# Side-chain edits in a nanobody against a Sedimentibacter cupin

The target was a cupin domain-containing protein from Sedimentibacter.

Target sequence: MNYRNTESSIVFNDNQFTKKIVFEDENVLSFVLNFKPGQSLPNHQHENSDLIFIVIQGKGEVQVGEEVQKIQKGSAVLAKGKESFGIPSVEEDLSIFVTLTPKPNNTKFAQEIG

Starting nanobody, numbered sequentially along the chain rather than by an antibody scheme: QVQLQESGGGLVQPGGSLRLSCAASGFTLRNYPNYWVRQAPEKGLEWVSTITPRRGKTYYKDSVKGRFTVSRDNAKNTLYLQMNSLKPEDAAQYYCAKPNDNFDLDDPSLESLIYRGQGTQVTVSS

Predicted structure:
């Protein structure tokens, strides 16, 4: 059984958002992203991977393509591989559990941050 | 080519007001989040406010909430920051910014994640 408690991946840094890897194999890359207000993630694509996330805690906004949506605990978002995804704004300490399938070819997406 | 040109800074007394402007060229402001950030002497870059793409929801650092207002004129492709009730701690070089198109996930600092102009100086005399 591959088990993780995502609570251990909720870690904030005053200077930058964090990324904590949860699951990584050929077909799946899962991680938690954590943001304080004033931190952001610019829009970018995972060309050959679909991105699904759920908000664990906090509030902010997501951008997919040109569309912007408020998100909060329980919000779920799907961004297909051709759609850009970003977090333009964070209102309250935001933690999201993200899954990419398949795992992207760009190895930078599998690197921990913070 | 992307350019951001800040203006409207100056010297003001505590409690005074200033309106900063940011003329953008080479991209359409409303398609991106836009930011105001500031840097005081010997300090790091500090986030001040965000206006989101399209309909433009606004967010503020707690210490400026209620005193500062960010707005966007889409016809002029220009971002504004109205600063009221200015305090000595607001003195800084102010920059408008957009997301860095060439950001590097290996350096997720605020300075690396944004593209900013040359800035405009705000000085608050005590």
């Amino acid at each position: 059984m591959n088990y993780r408690n995502t609570e251990s991946s909720i870690v904030f840094n005053d200077n930058q958002f964090t990324k904590k890897i949860v699951f990584e194999d050929e077909n799946v890359l899962s991680f938690v992203l954590n943001f304080k207000p004033g931190q952001s993630l610019p829009n970018h694509q995972h060309e050959n991977s679909d991105l699904i996330f759920i908000v664990i805690q906090g509030k902010g906004e997501v951008q997919v393509g040109e569309e912007v949506q408020k998100i909060q605990k329980g919000s779920a978002v799907l961004a297909k591989g051709k759609e850009s995804f970003g977090i333009p704004s964070v209102e309250e300490d935001l933690s999201i559990f993200v899954t990419l399938t398949p795992k992207p070819n760009n190895t930078k997406f599998a690197q921990e941050i913070g | 080519q992307v350019q951001l040109q800040e203006s409207g800074g100056g010297l003001v007394q505590p409690g005074g007001s200033l309106r900063l402007s940011c003329a953008a060229s080479g991209f359409t402001l409303r398609n991106y989040p836009n930011y105001w950030v500031r840097q005081a002497p010997e300090k790091g870059l500090e986030w001040v406010s965000t206006i989101t793409p399209r309909r433009g929801k606004t967010y503020y650092k707690d210490s400026v909430k209620g005193r500062f207002t960010v707005s966007r004129d889409n016809a002029k492709n220009t971002l504004y920051l109205q600063m009221n009730s200015l305090k000595p701690e607001d003195a800084a070089q102010y920059y408008c910014a957009k997301p860095n198109d060439n950001f590097d996930l290996d350096d997720p600092s605020l300075e690396s994640l944004i593209y900013r102009g040359q800035g405009t100086q705000v000085t608050v005399s005590s």

All structures and outcomes described here were computed, not measured.

## D104S

Binding with D104S was predicted to improve. In CDR3 of the starting binder, Asp104 formed a salt bridge with target Lys108, whereas serine only grazed target Phe109. Nearby, binder Leu105 gained packing on target Phe17 and binder Pro108 gained a backbone hydrogen bond to target Gln16, while binder Tyr59 lost contact with target Glu91.

An exposed salt bridge often repays little of the cost of desolvating its charges, and a neutral residue may have let the loop settle more favorably. This design became the parent, the running best on which further edits were made.

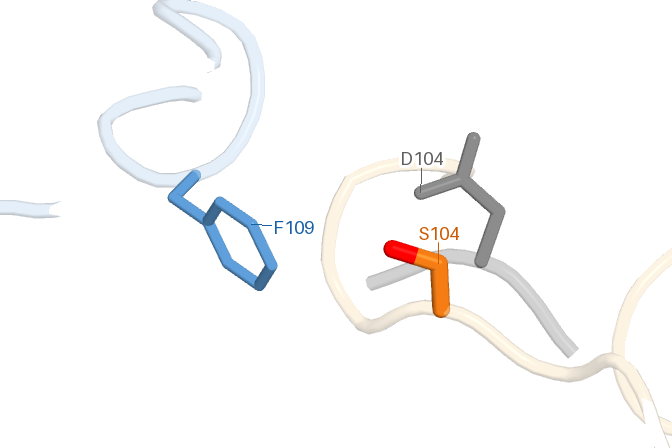
D104S near target Phe109, with the old binder laid onto the new pose, the old side chain in gray, the new one in orange and the target residue in blue. Here and below, any dashes link polar atoms that lie close in one sampled model; the text goes by what most predictions agree on, which may be fewer bonds.

## K57L

Taken on its own, K57L appeared neutral for predicted binding. Lys57, in the binder's CDR2, had only brushed target Glu91, and leucine packed against it. A hydrocarbon side chain offers nothing to a carboxylate, which may be why the closer contact brought no advantage. The parent kept its lysine.

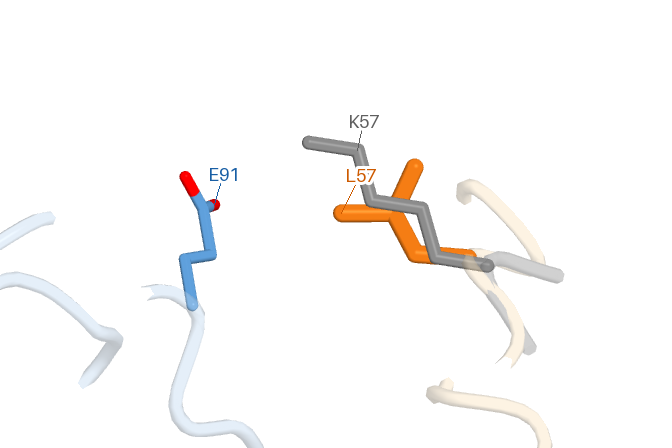
K57L beside target Glu91.

## S112A

S112A had essentially no effect on predicted binding. Neither serine nor alanine at this CDR3 position made a lasting contact with the target, so removing the hydroxyl apparently cost the interface nothing. The parent was unchanged.

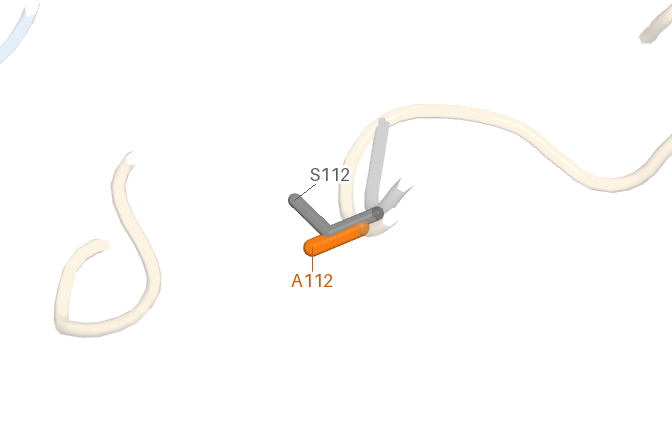
S112A, with no target residue close enough to be drawn.

## N31L

With N31L, the computed affinity of the binder for the target stayed about where it was. Asn31 in CDR1 had no steady partner on the target, and leucine found none either. Added hydrophobic surface generally helps only when there is something to bury it against. The edit was not kept.

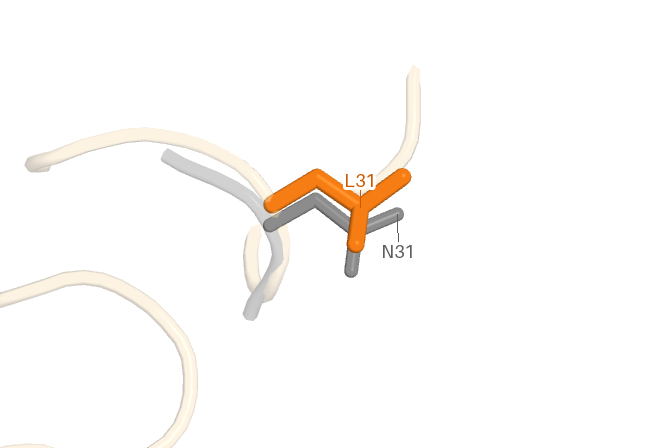
N31L, with no target residue near enough to show.

## N100S

Binding with N100S was predicted to worsen. Asn100, in the binder's CDR3, made only glancing contact with target Pro42, and serine did the same, so the contacts did not explain the loss. Asparagine may have helped to shape the loop, and it remained in the parent.

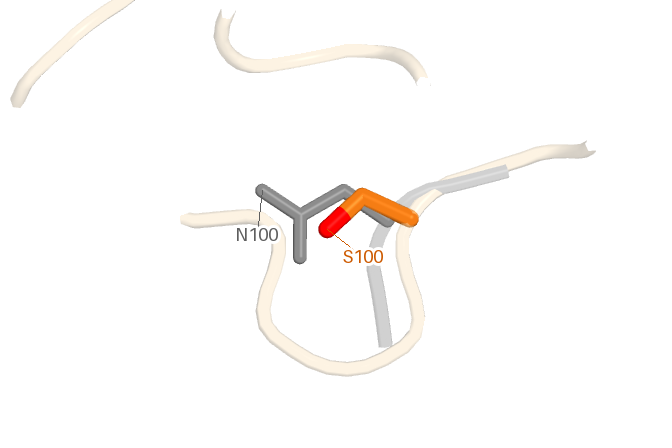
N100S, with no target residue within drawing range.

## P108V/S112A

Taken as a pair, P108V/S112A appeared to favor binding in the predictions. In the parent's CDR3, Pro108 made a backbone hydrogen bond to target Gln16 and rested against target Ile113. Valine lay instead against the ring of target Phe17, and binder Leu105 gained contact with target His46. Binder Ala112, like the serine before it, had no steady partner.

Because S112A alone had been neutral in the same parent, the gain probably came from P108V. A compact, branched hydrocarbon suits an aromatic neighbor, and replacing proline may also have relaxed the backbone. Both edits were carried forward.

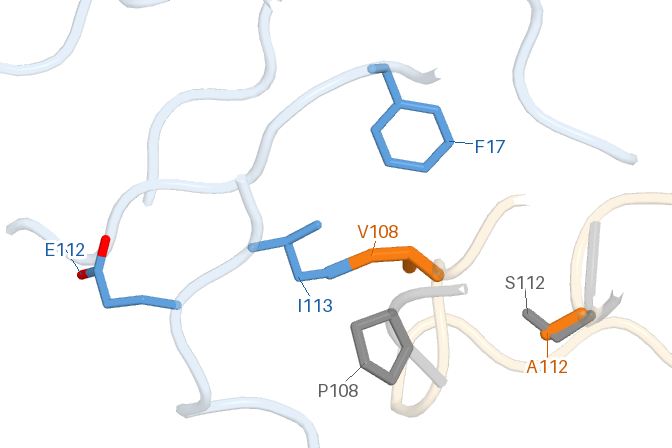
P108V/S112A with target Phe17, Glu112 and Ile113.

## Y35K/L113F

Y35K/L113F weakened predicted binding. In CDR1, lysine preserved the hydrogen bond that Tyr35 had made to target Ser40. In CDR3, phenylalanine kept the contacts of Leu113 with target Phe17 and Pro42 and also reached target Ile113.

The surrounding contacts shifted as well. Binder Phe103 lost its packing on target Leu41 and Pro42, binder Leu105 exchanged target Phe17 for target Lys108, and binder Val108 gained a backbone hydrogen bond to target Gln16. The new ring may have crowded Phe103, or the new charge may have been poorly accommodated, but the two effects could not be separated. Neither edit was kept.

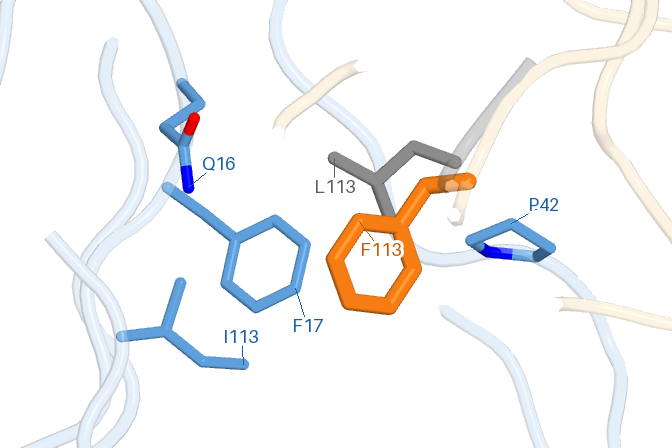
L113F among target Gln16, Phe17, Pro42 and Ile113.

## V108I/L113Y

With V108I/L113Y, the modelled affinity for the target fell. Binder Val108 had lain against target Phe17, but isoleucine, one carbon larger, met target Ile113 instead. Tyrosine at binder position 113 touched the same target residues as leucine, Phe17 and Pro42.

Both edits added bulk around target Phe17, which suggested that room there was limited, although neither could be blamed individually. The parent stayed as it was.

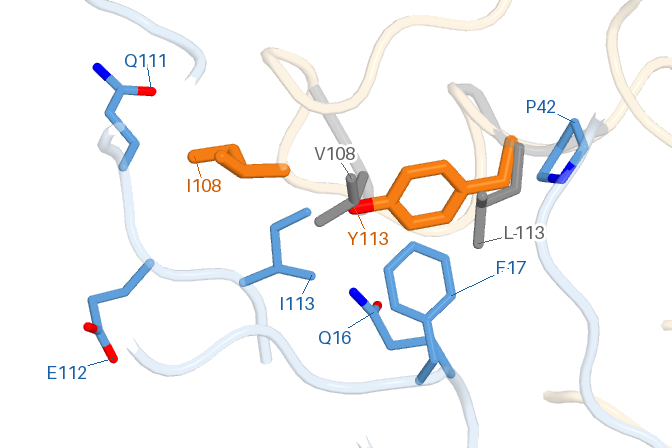
V108I/L113Y with target Gln16, Phe17, Pro42, Gln111, Glu112 and Ile113.

## V108Y

Binding with V108Y was predicted to worsen sharply. Tyrosine retained valine's contact with target Phe17 and added one with target Ile113. Three residues along the loop, however, binder Leu105 lost its backbone hydrogen bond to target Lys19 and its packing against target Phe17 and Phe31.

The large ring seemed to have found room by unseating another part of CDR3, so that one extra local contact came at a high price. The parent retained Val108.

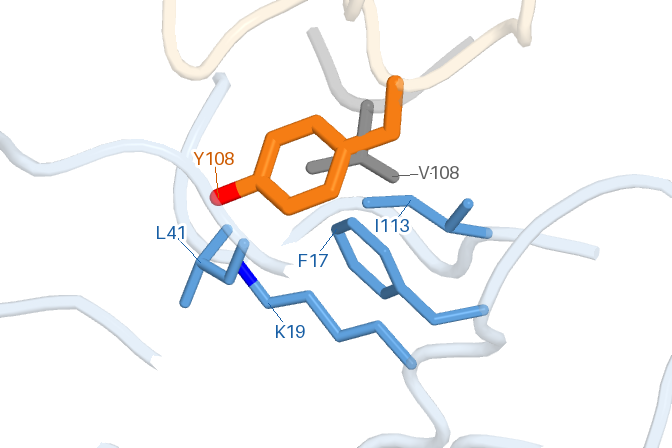
V108Y with target Phe17, Lys19, Leu41 and Ile113.

## L113T

Taken on its own, L113T appeared to favor binding in the model. Threonine packed against target Phe17 and Pro42, as leucine had. The only other change was that binder Leu105 lost its contact with target Phe17, which was evidently dispensable here.

The contacts offered no direct explanation for the gain. A smaller, partly polar side chain may have fitted this spot more easily, a reading consistent with the poorer predictions for both pairs that had put a ring there. L113T joined the parent.

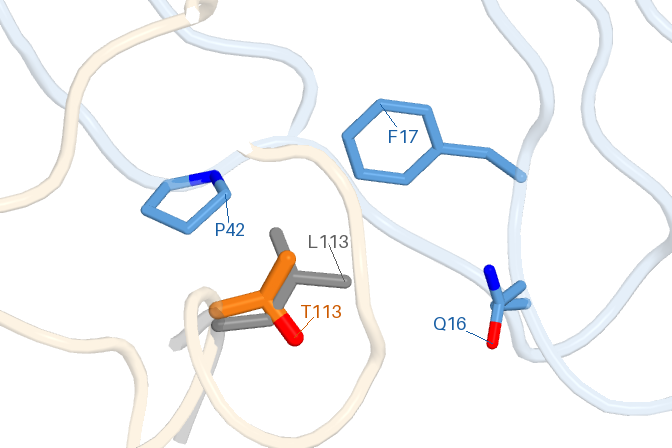
L113T beside target Gln16, Phe17 and Pro42.

## P53L/D106W

P53L/D106W was predicted to weaken binding. In CDR2, leucine turned the slight touch of Pro53 on target Pro88 into a packing contact. In CDR3, Asp106 had hydrogen-bonded to target Asn106 and lain against both that residue and target Phe109, whereas tryptophan kept only the Phe109 contact. Binder Val108 gained a backbone hydrogen bond to target Gln16.

Losing the polar pairing with target Asn106 was a plausible cause, but so was removing a proline that may have stiffened CDR2. Neither edit was tried alone, and both were dropped.

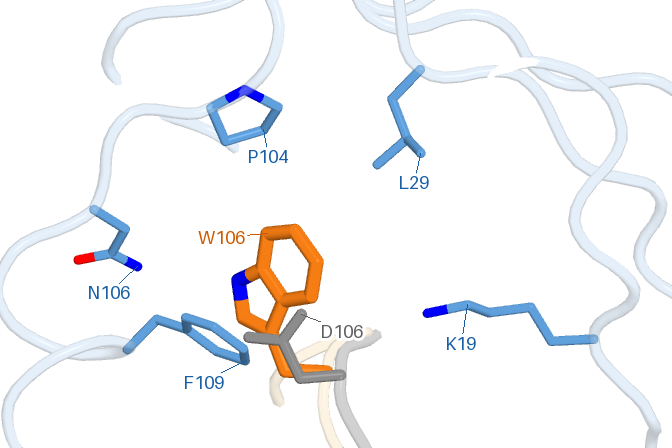
D106W with target Lys19, Leu29, Pro104, Asn106 and Phe109.

## F103Y/L105F

With F103Y/L105F, the predicted affinity fell steeply. In the parent, these two CDR3 residues covered a largely hydrophobic patch of the target. Phe103 lay against target Phe17, Leu41, Pro42 and His44. Leu105 met target Phe31, Leu33, His44 and His46 and made a backbone hydrogen bond to target Lys19.

After the edits, Tyr103 held only target Pro42. Phe105 spread across target Lys19, Phe31, Leu33, Leu41, His44, Phe109 and Ile113, but lost the hydrogen bond and the His46 contact, while binder Val108 gained a backbone hydrogen bond to target Gln16. The larger Phe105 may have taken its neighbor's space, or the hydroxyl of Tyr103 may have been costly to bury. The pair was discarded.

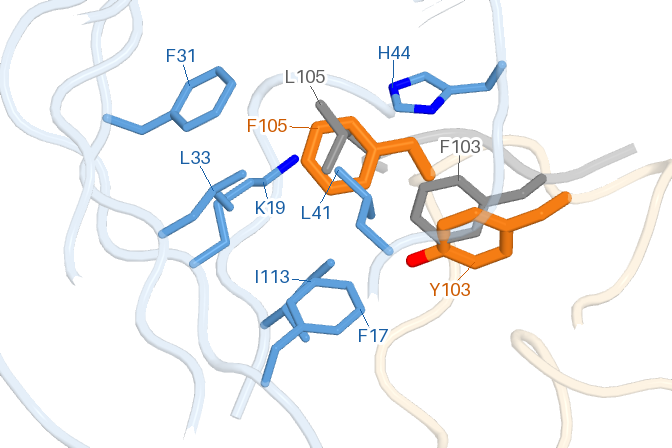
F103Y/L105F among target Phe17, Lys19, Phe31, Leu33, Leu41, His44 and Ile113.

## V108E

Binding with V108E was computed to be much worse. In this parent, Val108 packed against target Phe17 and Lys19. Glutamate left both and merely skimmed target Gln16, Gln111 and Ile113, and the binder's framework residue Leu45 lost its backbone hydrogen bond to target Asn15.

No salt bridge formed with the nearby target lysine. The site seemed to call for a small nonpolar group, which could lie against an aromatic ring and the hydrocarbon stem of a lysine alike. Valine stayed in the parent.

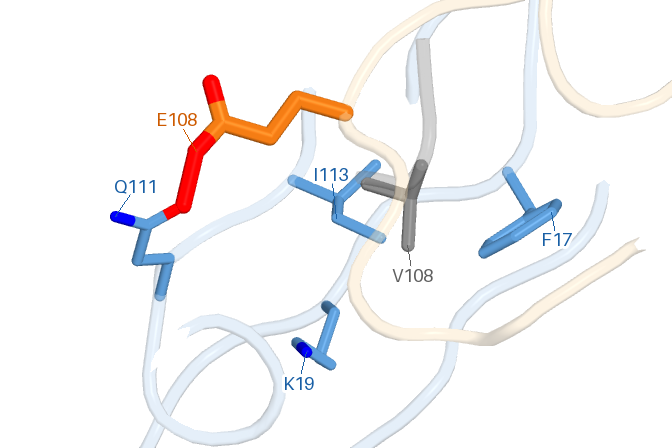
V108E with target Phe17, Lys19, Gln111 and Ile113.

## Y35F

By itself, Y35F appeared to leave predicted binding about the same. Removing the hydroxyl from binder Tyr35 abolished its hydrogen bond to target Ser40 and left the ring in light contact with target Gly38 and Ser40. Binder Val108 gained a backbone hydrogen bond to target Gln16.

Either the bond to Ser40 was worth little more than a bond to water, or the new one compensated for it. The edit was not carried forward.

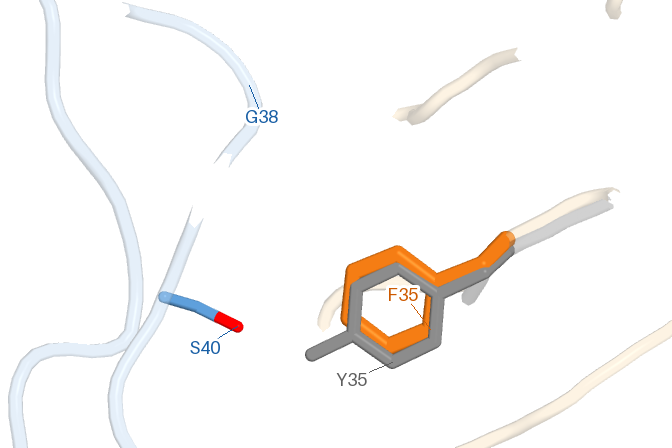
Y35F near target Gly38 and Ser40.

## P99Y

P99Y greatly weakened predicted binding. Near the start of CDR3, tyrosine rested on target Pro42 just as proline had, but contacts changed across the interface. Binder Leu45 lost its backbone hydrogen bond to target Asn15, binder Thr52 came away from target Ser89, and binder Leu105 traded target His46 for target Phe17.

Such scattered changes suggested that a bulky residue in place of the compact, rigid proline had altered how the whole nanobody sat. The parent kept Pro99.

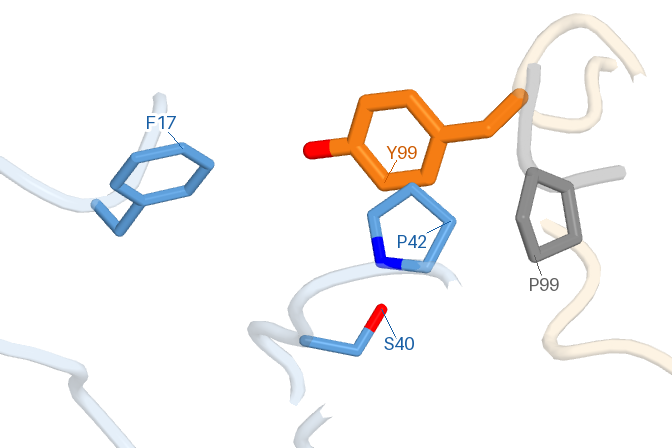
P99Y with target Phe17, Ser40 and Pro42.

## T50Y

With T50Y, the expected affinity dropped far below that of the parent. Thr50, in the binder's CDR2, had packed against target Gly38 and hydrogen-bonded to its backbone. The tyrosine design could not be placed reliably on the target, so its contacts were unknown.

Glycine lets a partner approach the main chain closely, and a space suited to threonine probably could not hold a phenol ring. The edit was rejected.

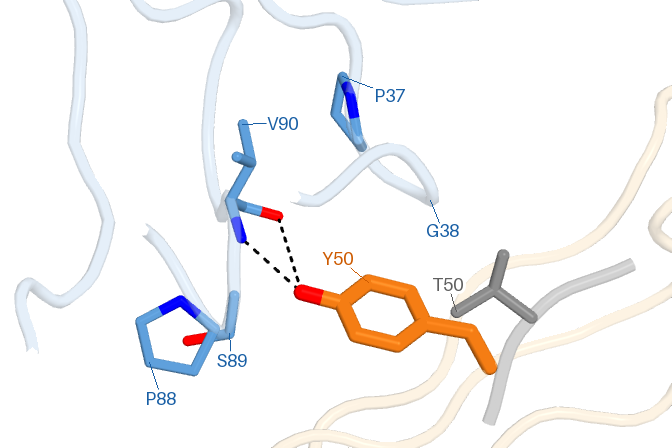
T50Y with target Pro37, Gly38, Pro88, Ser89 and Val90.

## N102S

Binding with N102S was predicted to hold. Although binder position 102 lay next to the closely packed Phe103 in CDR3, neither asparagine nor serine there engaged the target steadily. Exchanging one small polar residue for another seemed to matter little, and the parent was retained.

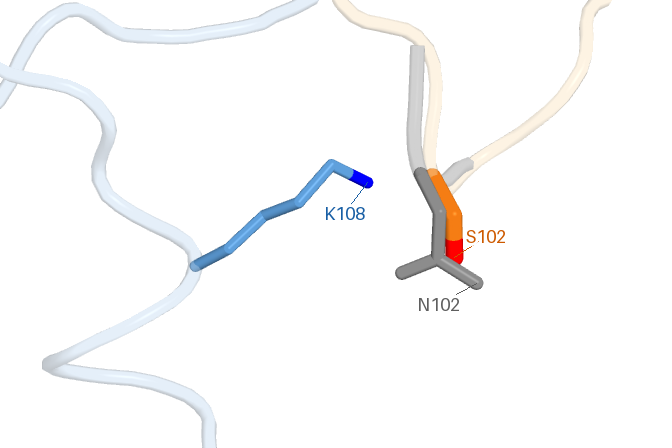
N102S near target Lys108.

## S104N

Taken alone, S104N appeared neutral for computed binding. Binder Ser104 had just grazed target Phe109, and asparagine made no persistent contact at all. Since asparagine resembles the original aspartate in size but lacks its charge, the earlier gain from D104S may have owed more to removing that charge than to any special fit of serine. Ser104 stayed.

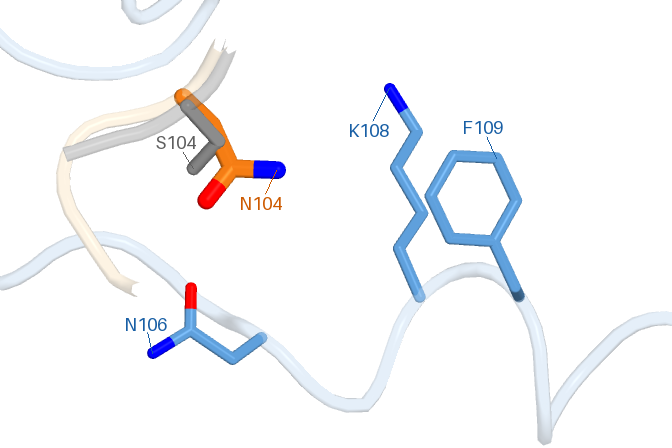
S104N with target Asn106, Lys108 and Phe109.

## The D104S/P108V/S112A/L113T nanobody

The best design overall carried D104S/P108V/S112A/L113T, all in CDR3. It was predicted to bind far better than the starting nanobody, and its interface was modelled with confidence.

Final sequence: QVQLQESGGGLVQPGGSLRLSCAASGFTLRNYPNYWVRQAPEKGLEWVSTITPRRGKTYYKDSVKGRFTVSRDNAKNTLYLQMNSLKPEDAAQYYCAKPNDNFSLDDVSLEATIYRGQGTQVTVSS

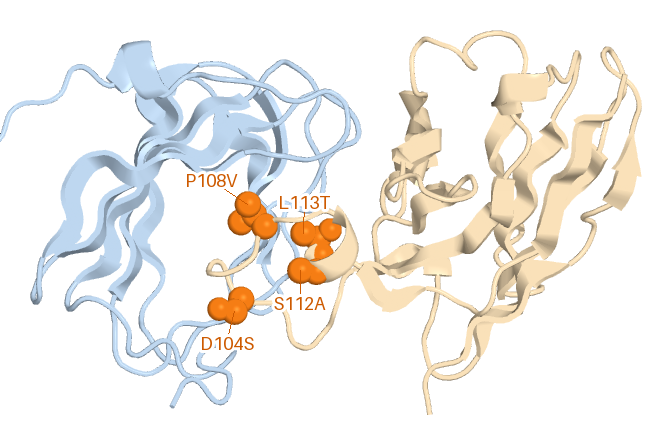
The whole final complex, with the target in pale blue, the binder in pale orange and the side chains that differ from the start as orange spheres.

## What the predictions favored against this target

The predictions favored a closely fitted, largely nonpolar CDR3. At its center, binder Phe103 lay on target Phe17, Leu41, Pro42 and His44, and binder Leu105 on target Phe31, Leu33, His44 and His46, with a backbone hydrogen bond to target Lys19. Compact binder residues surrounded them: Pro99 on target Pro42, Val108 on target Phe17 and Lys19, and Thr113 on target Phe17 and Pro42. Binder Asp106 supplied a hydrogen bond to target Asn106. A small neutral residue was preferred at binder position 104, and asparagine over serine at 100.

Outside CDR3, the favored design set the small hydroxyl side chain of Thr50 against target Gly38, with binder Trp47 and Tyr59 on the same glycine. Binder Leu45 and Trp47 made backbone hydrogen bonds to target Asn15, and binder Thr52 rested on target Ser89, though of this group only Thr50 was tested. The substitutions tried at binder positions 31, 57, 102 and 112 made little difference alone, as did removing the hydroxyl of Tyr35.

The predictions most clearly disfavored tyrosine at binder positions 50, 99 and 108 and a negative charge at 108. Larger aromatic residues at 103, 105, 106 and 113 also fared poorly, although they were tried only in pairs. Predicted binding was best served by side chains small enough to leave Phe103 and Leu105 seated, even where a larger one would have touched more of the target.